A single phenylalanine was the only one of its kind in a largely helical site lined with alanines, glutamines and acidic side chains. The site belonged to the target, a ROK family protein from Cytophagales. All structures and binding outcomes here were computed, and none came from an assay.

Target sequence: MEELRAAAEAVRQQLNVPAFDEAAVQILAEFIEKQRHDIGDADKVNVVSALGSFLGECIIRAFGGCWIHNEAGVVGIQLGAHTFVRPFEHVDRQLTHGLAESVSGFYQSVPSRLTAQPARRLTWIPLPLPTTARRPLTR

Starting minibinder, 77 residues: SKKRFHFFLFADKETGNIVAGFGRFTEEEAKEIKRKIREIMEKYKNDPEKIAEELDKLIAKYPDSSAIKVYEYKKNQ

Backbone model:
Amino acid sequence: MEELRAAAEAVRQQLNVPAFDEAAVQILAEFIEKQRHDIGDADKVNVVSALGSFLGECIIRAFGGCWIHNEAGVVGIQLGAHTFVRPFEHVDRQLTHGLAESVSGFYQSVPSRLTAQPARRLTWIPLPLPTTARRPLTR
Amino acid sequence: SKKRFHFFLFADKETGNIVAGFGRFTEEEAKEIKRKIREIMEKYKNDPEKIAEELDKLIAKYPDSSAIKVYEYKKNQ
Repeated sequence: MEELRAAAEAVRQQLNVPAFDEAAVQILAEFIEKQRHDIGDADKVNVVSALGSFLGECIIRAFGGCWIHNEAGVVGIQLGAHTFVRPFEHVDRQLTHGLAESVSGFYQSVPSRLTAQPARRLTWIPLPLPTTARRPLTR
Repeated sequence: SKKRFHFFLFADKETGNIVAGFGRFTEEEAKEIKRKIREIMEKYKNDPEKIAEELDKLIAKYPDSSAIKVYEYKKNQ
């Protein structure tokens, strides 16, 4: 949990935004689109973890909820009784596919997800990204 | 010499010190920065204010504004 907050704060400072709000998510979407071809070969997973932690903090601040591990081991945010969202997956989608899958569009869809009846889940869900933020100790 | 975005996350469970950074670096720069962050965190493991000072010095060597220092010293607050 605190590693996710540290990662989110690092991203907030990189983006030079004052808060974790909707305007910050729009700036995140622009940042991803400008930079997605220039992600370092050190580890795309680590970049997804950082940007997803930031997006998740924005969602929690706006809509509540908490980070959980679901039964499949996927880290995401539980919103209310019926809604589980995956900020890391949505960052990865924009990194891969661009603005057609933007994190801003995802963020704007969250209120609708909270009021909708639970839909049947598709059996073909994108695989969740592993959480790399659980590094044990510095070496 | 090609710069790309890198994310750094170092957490010391014994002290609660956490350093995170996100910025544009060449691969060689990123390796050097990671090495120096580990050295700073170990050398000053009981002095998070000194860690922050040394990270500021480290970041100042990279004039690209993409270099980031973030300190999340957490104990109970």

The binder presented two strands. On the first, Phe5 lay against target Phe31 and Gln35, Phe7 against target Ala7, Asn46 and Ala50, and Ala11 against target Glu3. On the second, Ile18 met target Glu2 and Ala6, Phe22 sat among target Val11, Gln14, Phe31 and Leu51, and Arg24 bonded to target Gln35 and Asp38. Each variant carried binder mutations made on the baseline, the best design up to that point.

The short version for Phe7Trp + Glu27Tyr: worse predicted binding. No reliable pose emerged. Binder Glu27, on the first helix, had no steady target contact, so a plausible cause was the larger indole crowding target Ala7, Asn46 and Ala50.

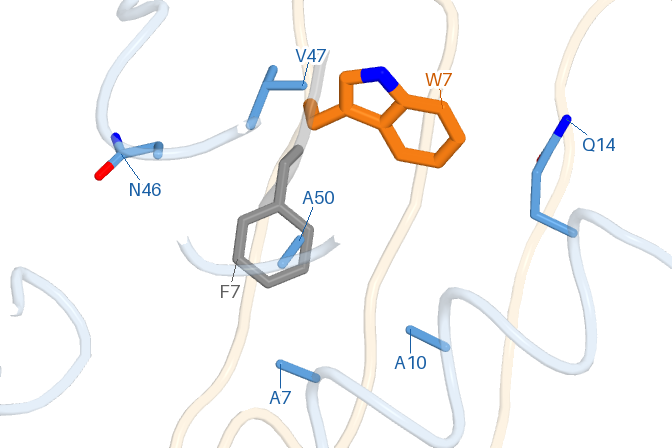
Phe7Trp overlaid on the earlier pose near target Ala7, Asn46 and Ala50, with the old side chain gray, the new one orange and target residues blue. Only one of the repeated predictions is pictured each time, with dashes for its possible hydrogen bonds; the description keeps to bonds found in a majority of the models.

Modelled binding strength for Phe5Asn + Arg24Ser seemed lower than the baseline's. The variant could not be placed with confidence. Small polar groups replaced both the ring against target Phe31 and the charge paired with target Asp38, and either loss could have mattered.

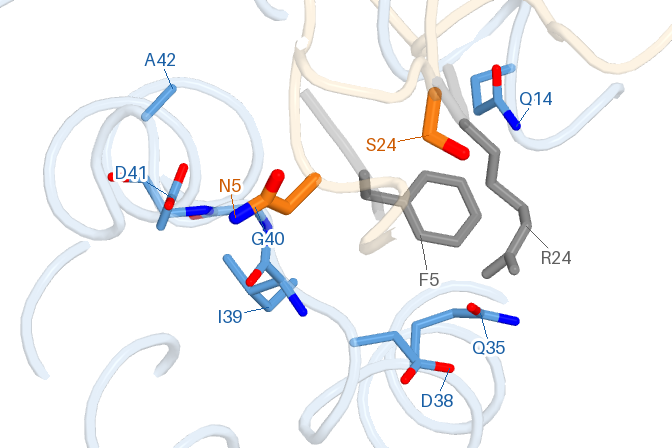
Phe5Asn + Arg24Ser overlaid on the earlier pose near target Gln14, Gln35 and Asp38.

The predicted effect of Lys13Arg + Arg24Glu on binding was detrimental. Binder loop residue 13 had no steady partner, whereas Glu24 put a negative charge where arginine had paired with target Asp38. Repulsion was a reasonable inference, though the pose was uncertain.

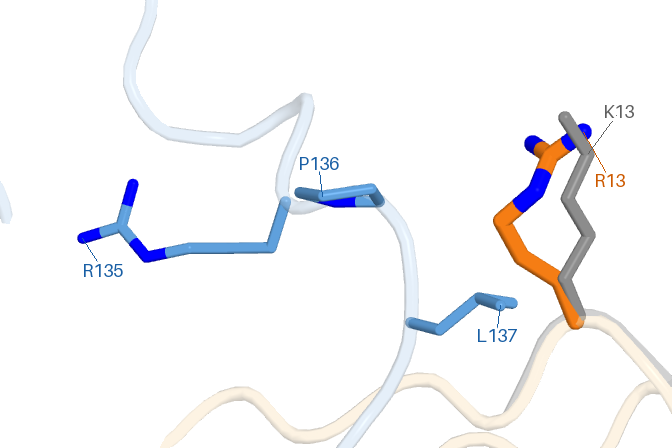
Lys13Arg overlaid on the earlier pose near target Arg135, Pro136 and Leu137.

For His6Arg + Ala11Gly, the verdict was much better predicted binding. Histidine had made no steady contact from the first strand, but arginine lay against target Asp43 and formed a salt bridge with it. Glycine gave up the contact with target Glu3. The long, positively charged side chain was the likelier source of the gain, although neither mutation was tested alone. Both entered the baseline.

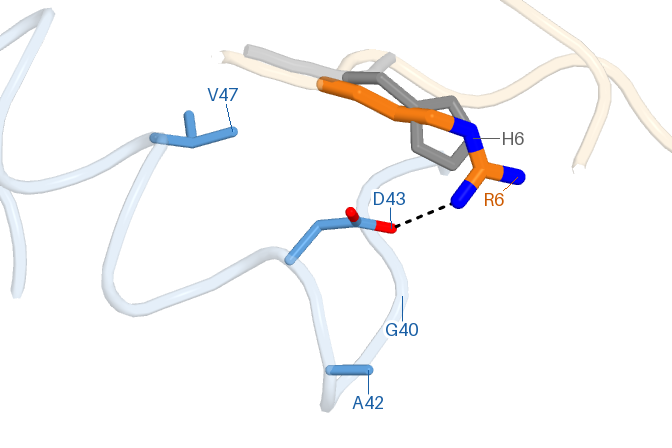
His6Arg beside target Gly40, Ala42, Asp43 and Val47.

Computed binding for Arg6His + Ser66Lys looked far weaker than the new baseline's. The reversion removed the arginine paired with target Asp43, while the loop mutation replaced a serine hydrogen-bonded to target Gln14. No dependable pose remained, consistent with an important role for the salt bridge.

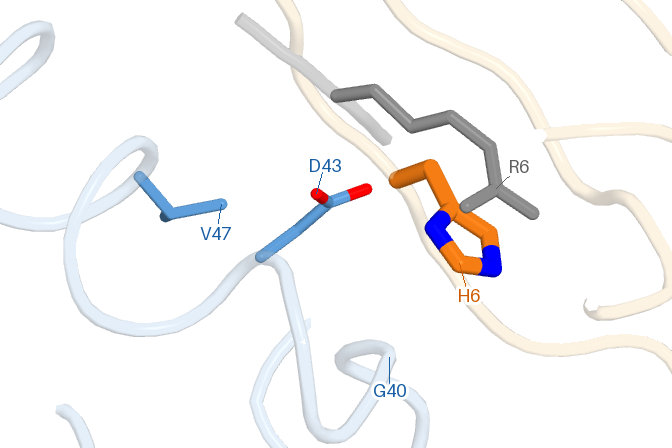
Arg6His beside target Gly40, Asp43 and Val47.

The effect of Phe7Tyr + Arg38Leu + Ser66Tyr was predicted to be severely detrimental. It added a hydroxyl to the ring facing target Ala7, Asn46 and Ala50, altered a binder helix residue with no steady contact, and put a bulky ring in place of the serine beside target Gln14. With the pose unresolved, the contacts did not identify the cause.

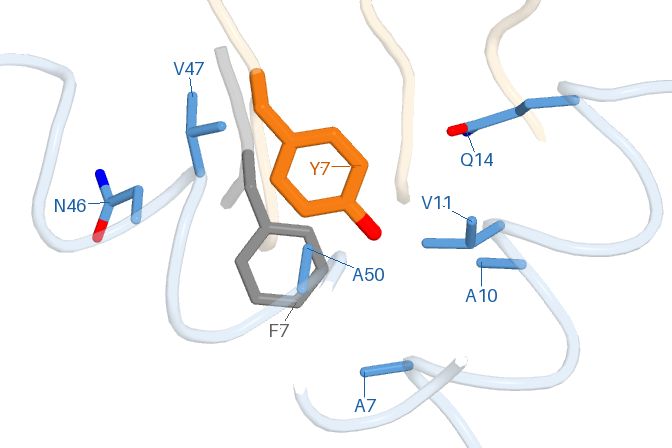
Phe7Tyr near target Ala7, Asn46, Val47 and Ala50.

In short, Ile18Arg + Arg38Trp was expected to bind worse. Binder residue 18 exchanged packing against target Glu2 for a salt bridge to target Glu3 and contact with target Ala6, while binder residue 38 still had no steady partner. Elsewhere, binder Arg24 lost its hydrogen bond to target Gln35. An extra charge pair did not guarantee a gain.

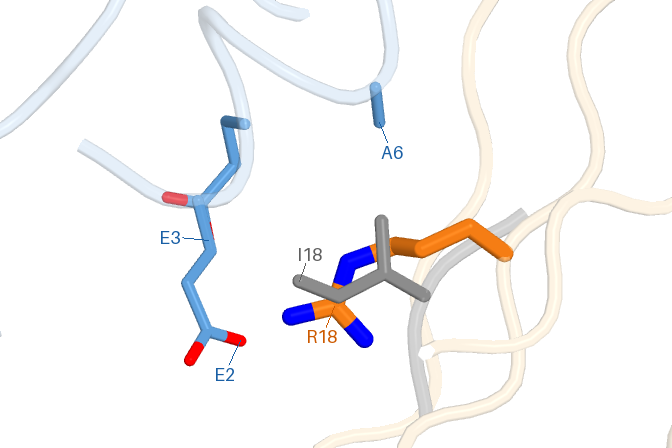
Ile18Arg beside target Glu2, Glu3 and Ala6.

Predicted binding strength for Phe5Trp + Ser66Lys + Ile68Val was higher than the baseline's. Tryptophan kept the packing against target Phe31 and Gln35 and the backbone hydrogen bond with target Asp38. It also spread onto target Gln14, Asp38 and Ile39 and hydrogen-bonded to Gln35, as binder Arg24 ceased to do. Lys66 retained a backbone bond to target Gln14, with packing replacing serine's other bond, and Val68 lost isoleucine's contact with target Ala10. The broad indole with its NH donor probably contributed most, and all three mutations were carried forward.

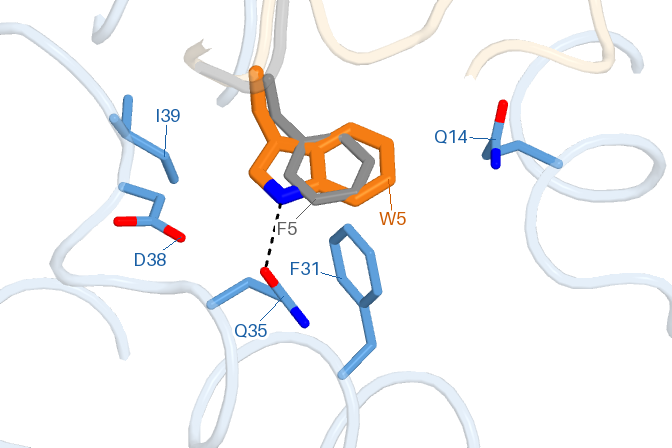
Phe5Trp among target Gln14, Phe31, Gln35, Asp38 and Ile39.

The modelled effect of Gly11Ala + Lys69Leu on binding was strongly favorable. Alanine restored the contact with target Glu3, and it generally suits a strand better than glycine. On the third strand, leucine only grazed target Gln13, where lysine had rested. Binder Phe7 gained contact with target Val47, and binder Val68 with target Gln14. Binder Phe22 left target Ala10 and gained a backbone bond to Gln14. The sheet may have settled more snugly, and both mutations joined the baseline.

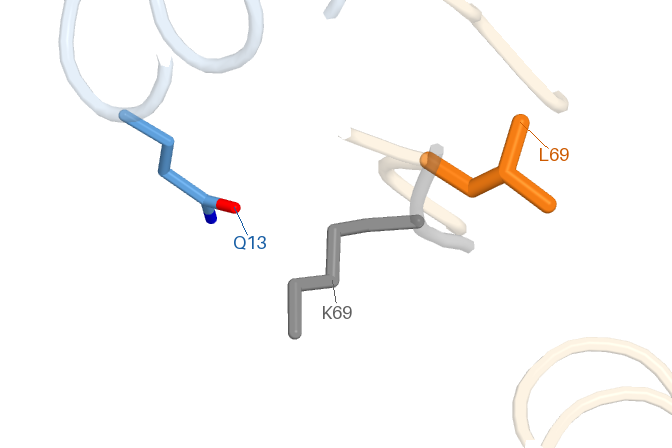
Lys69Leu beside target Gln13.

The short version for Ala11Leu + Ala20Pro + Glu72Trp: far worse predicted binding. No trustworthy pose was found, and each mutation was suspect. Leucine added bulk against target Glu3, proline removed a backbone NH from the strand over target Ala6, and tryptophan could not keep glutamate's salt bridge with target Arg5.

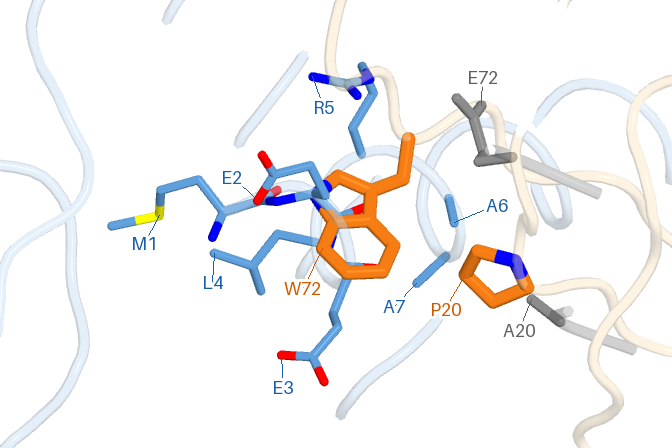
Ala20Pro + Glu72Trp overlaid on the earlier pose near target Glu2, Glu3, Arg5 and Ala6.

Binding for Trp5Phe + Phe7Leu + Arg24Met was computed to fall far below the baseline's. The variant shrank two aromatic side chains, removing the donor to target Gln35, and dropped the charge paired with target Asp38. Hydrophobic character alone apparently could not hold a defined pose.

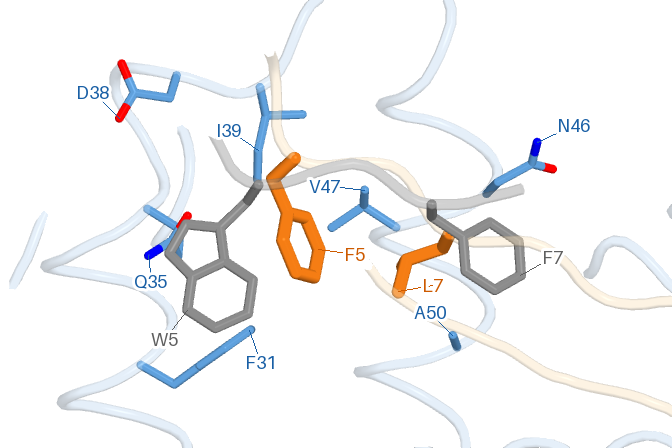
Trp5Phe + Phe7Leu near target Phe31, Gln35, Asn46 and Ala50.

Trp5Tyr + Ala20Ile + Val68Asn had a very damaging predicted effect on binding. The binder's placement became uncertain. Tyrosine offered a smaller ring to target Phe31, isoleucine may have crowded target Ala6, and asparagine put a polar amide where valine had met target Ala10, Gln13 and Gln14.

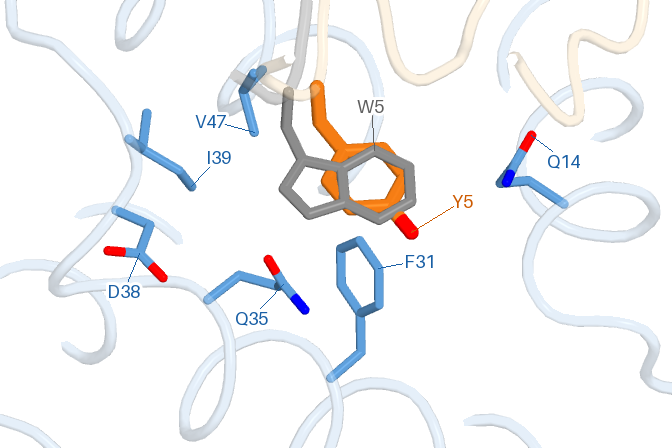
Trp5Tyr among target Gln14, Phe31, Gln35 and Asp38.

For Arg6Pro + Phe22Ile, the prediction was much worse binding. Proline removed the charge paired with target Asp43 and probably distorted the first strand. Isoleucine replaced the ring nestled among target Val11, Phe31, Val47 and Leu51. No convincing pose survived the pair.

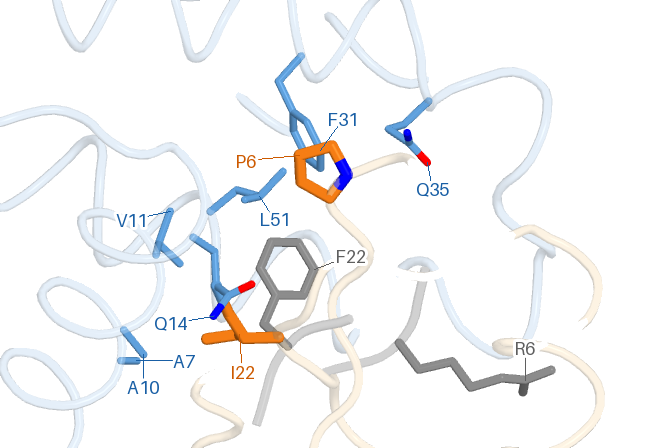
Arg6Pro + Phe22Ile with target Val11, Gln14, Phe31 and Leu51.

Modelled binding strength for Lys13Arg + Phe22Val seemed far lower than the baseline's. Binder residue 13 made no steady contact in either form. Valine touched target Ala10 and Gln14, but lost target Val11, Phe31, Val47 and Leu51 along with the backbone bond to Gln14. Binder Phe7 also lost target Val47. This suggested that the hydrophobic patch needed the ring's reach.

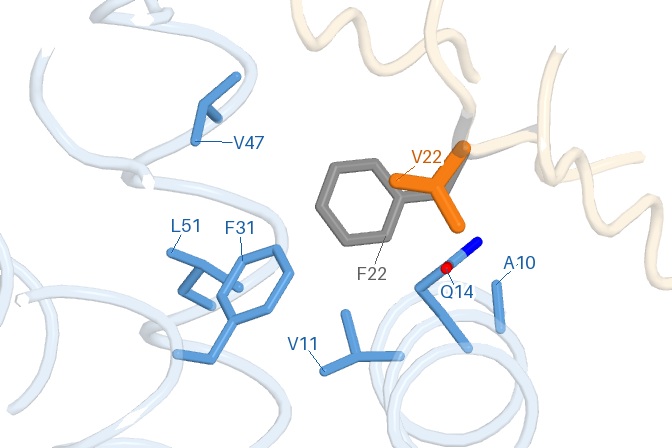
Phe22Val among target Ala10, Val11, Gln14, Phe31, Val47 and Leu51.

The computed effect of Trp5Asp + Gly23Gln on binding was sharply detrimental. Aspartate removed the indole and brought a negative charge near target Asp38. Glutamine added bulk where a second-strand glycine had just brushed target Gln14. Either could have explained the lack of a settled pose.

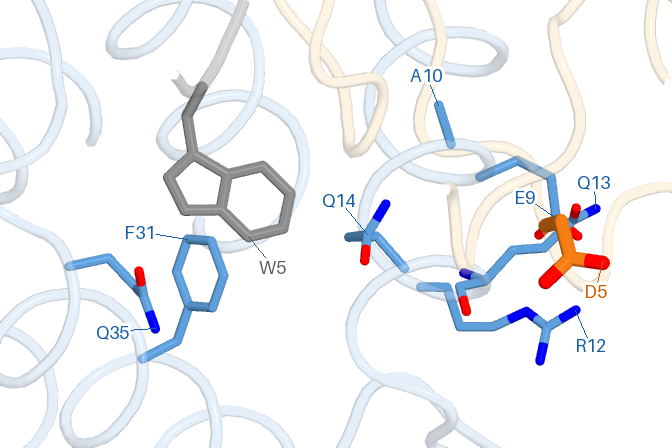
Trp5Asp overlaid on the earlier pose near target Gln13, Gln14, Phe31 and Gln35.

In brief, Trp5Met + Ile18Asn was expected to bind far worse. Methionine still met target Phe31 and Gln35, but lost the packing against target Gln14 and Asp38 and both hydrogen bonds. Asparagine merely skimmed target Glu2, Glu3 and Ala6, where isoleucine had rested against the two glutamates. Thinner contact in both places probably accounted for the decline.

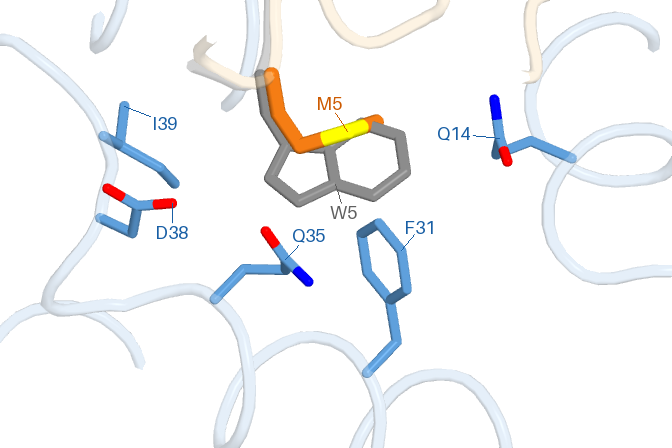
Trp5Met among target Gln14, Phe31, Gln35 and Asp38.

Predicted binding strength for Phe7Tyr + Leu9Ile was about level with the baseline's. Tyrosine kept the contacts with target Ala7, Asn46, Val47 and Ala50, and isoleucine met target Glu3 as leucine had. The hydroxyl thus seemed tolerable, pointing toward Ser66Tyr or Arg38Leu in the earlier Phe7Tyr variant, although that baseline differed. Neither mutation was kept.

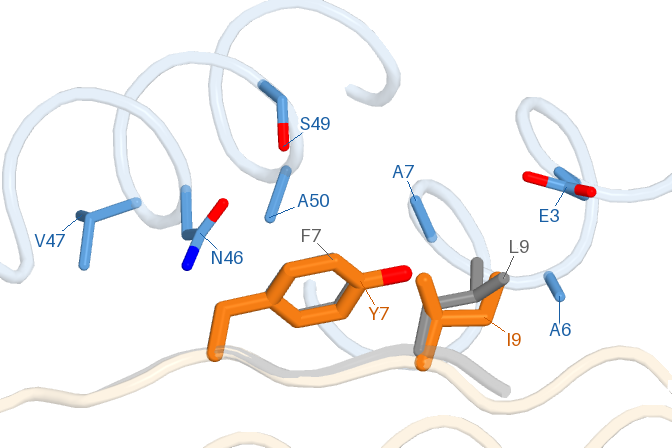
Phe7Tyr + Leu9Ile near target Glu3, Ala7, Asn46, Val47 and Ala50.

The best design was the baseline established by Gly11Ala + Lys69Leu. It differed from the start by Phe5Trp + His6Arg + Ser66Lys + Ile68Val + Lys69Leu, had a confidently modelled interface, and was predicted to bind far better.

Final sequence: SKKRWRFFLFADKETGNIVAGFGRFTEEEAKEIKRKIREIMEKYKNDPEKIAEELDKLIAKYPDSKAVLVYEYKKNQ

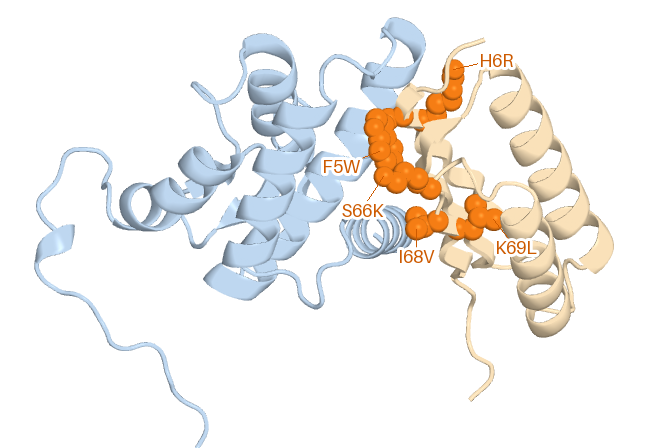
The final complex, with the target pale blue, the binder pale orange and side chains that differ from the start as orange spheres.

The predictions favored a sheet carrying three aromatic side chains: tryptophan at binder position 5 against target Phe31 and Gln35, phenylalanine at 22 reaching target Val11, Phe31, Val47 and Leu51, and phenylalanine or tyrosine at 7 over target Ala7 and Ala50. Around them, the favored design matched charges, pairing binder Arg6 with target Asp43, binder Lys2 and Arg24 with target Asp38, and binder Glu72 with target Arg5. It covered the target's first helix with alanines at binder positions 11 and 20 and larger aliphatic side chains at 9, 18, 68 and 70.

The predictions disfavored variants with smaller side chains at binder positions 5 or 22, tryptophan or leucine at 7, polar replacements at 18 or 68, proline in the contacting strands, or loss of arginine at 6 or 24. Every variant combined mutations, so each single-position preference remained an inference.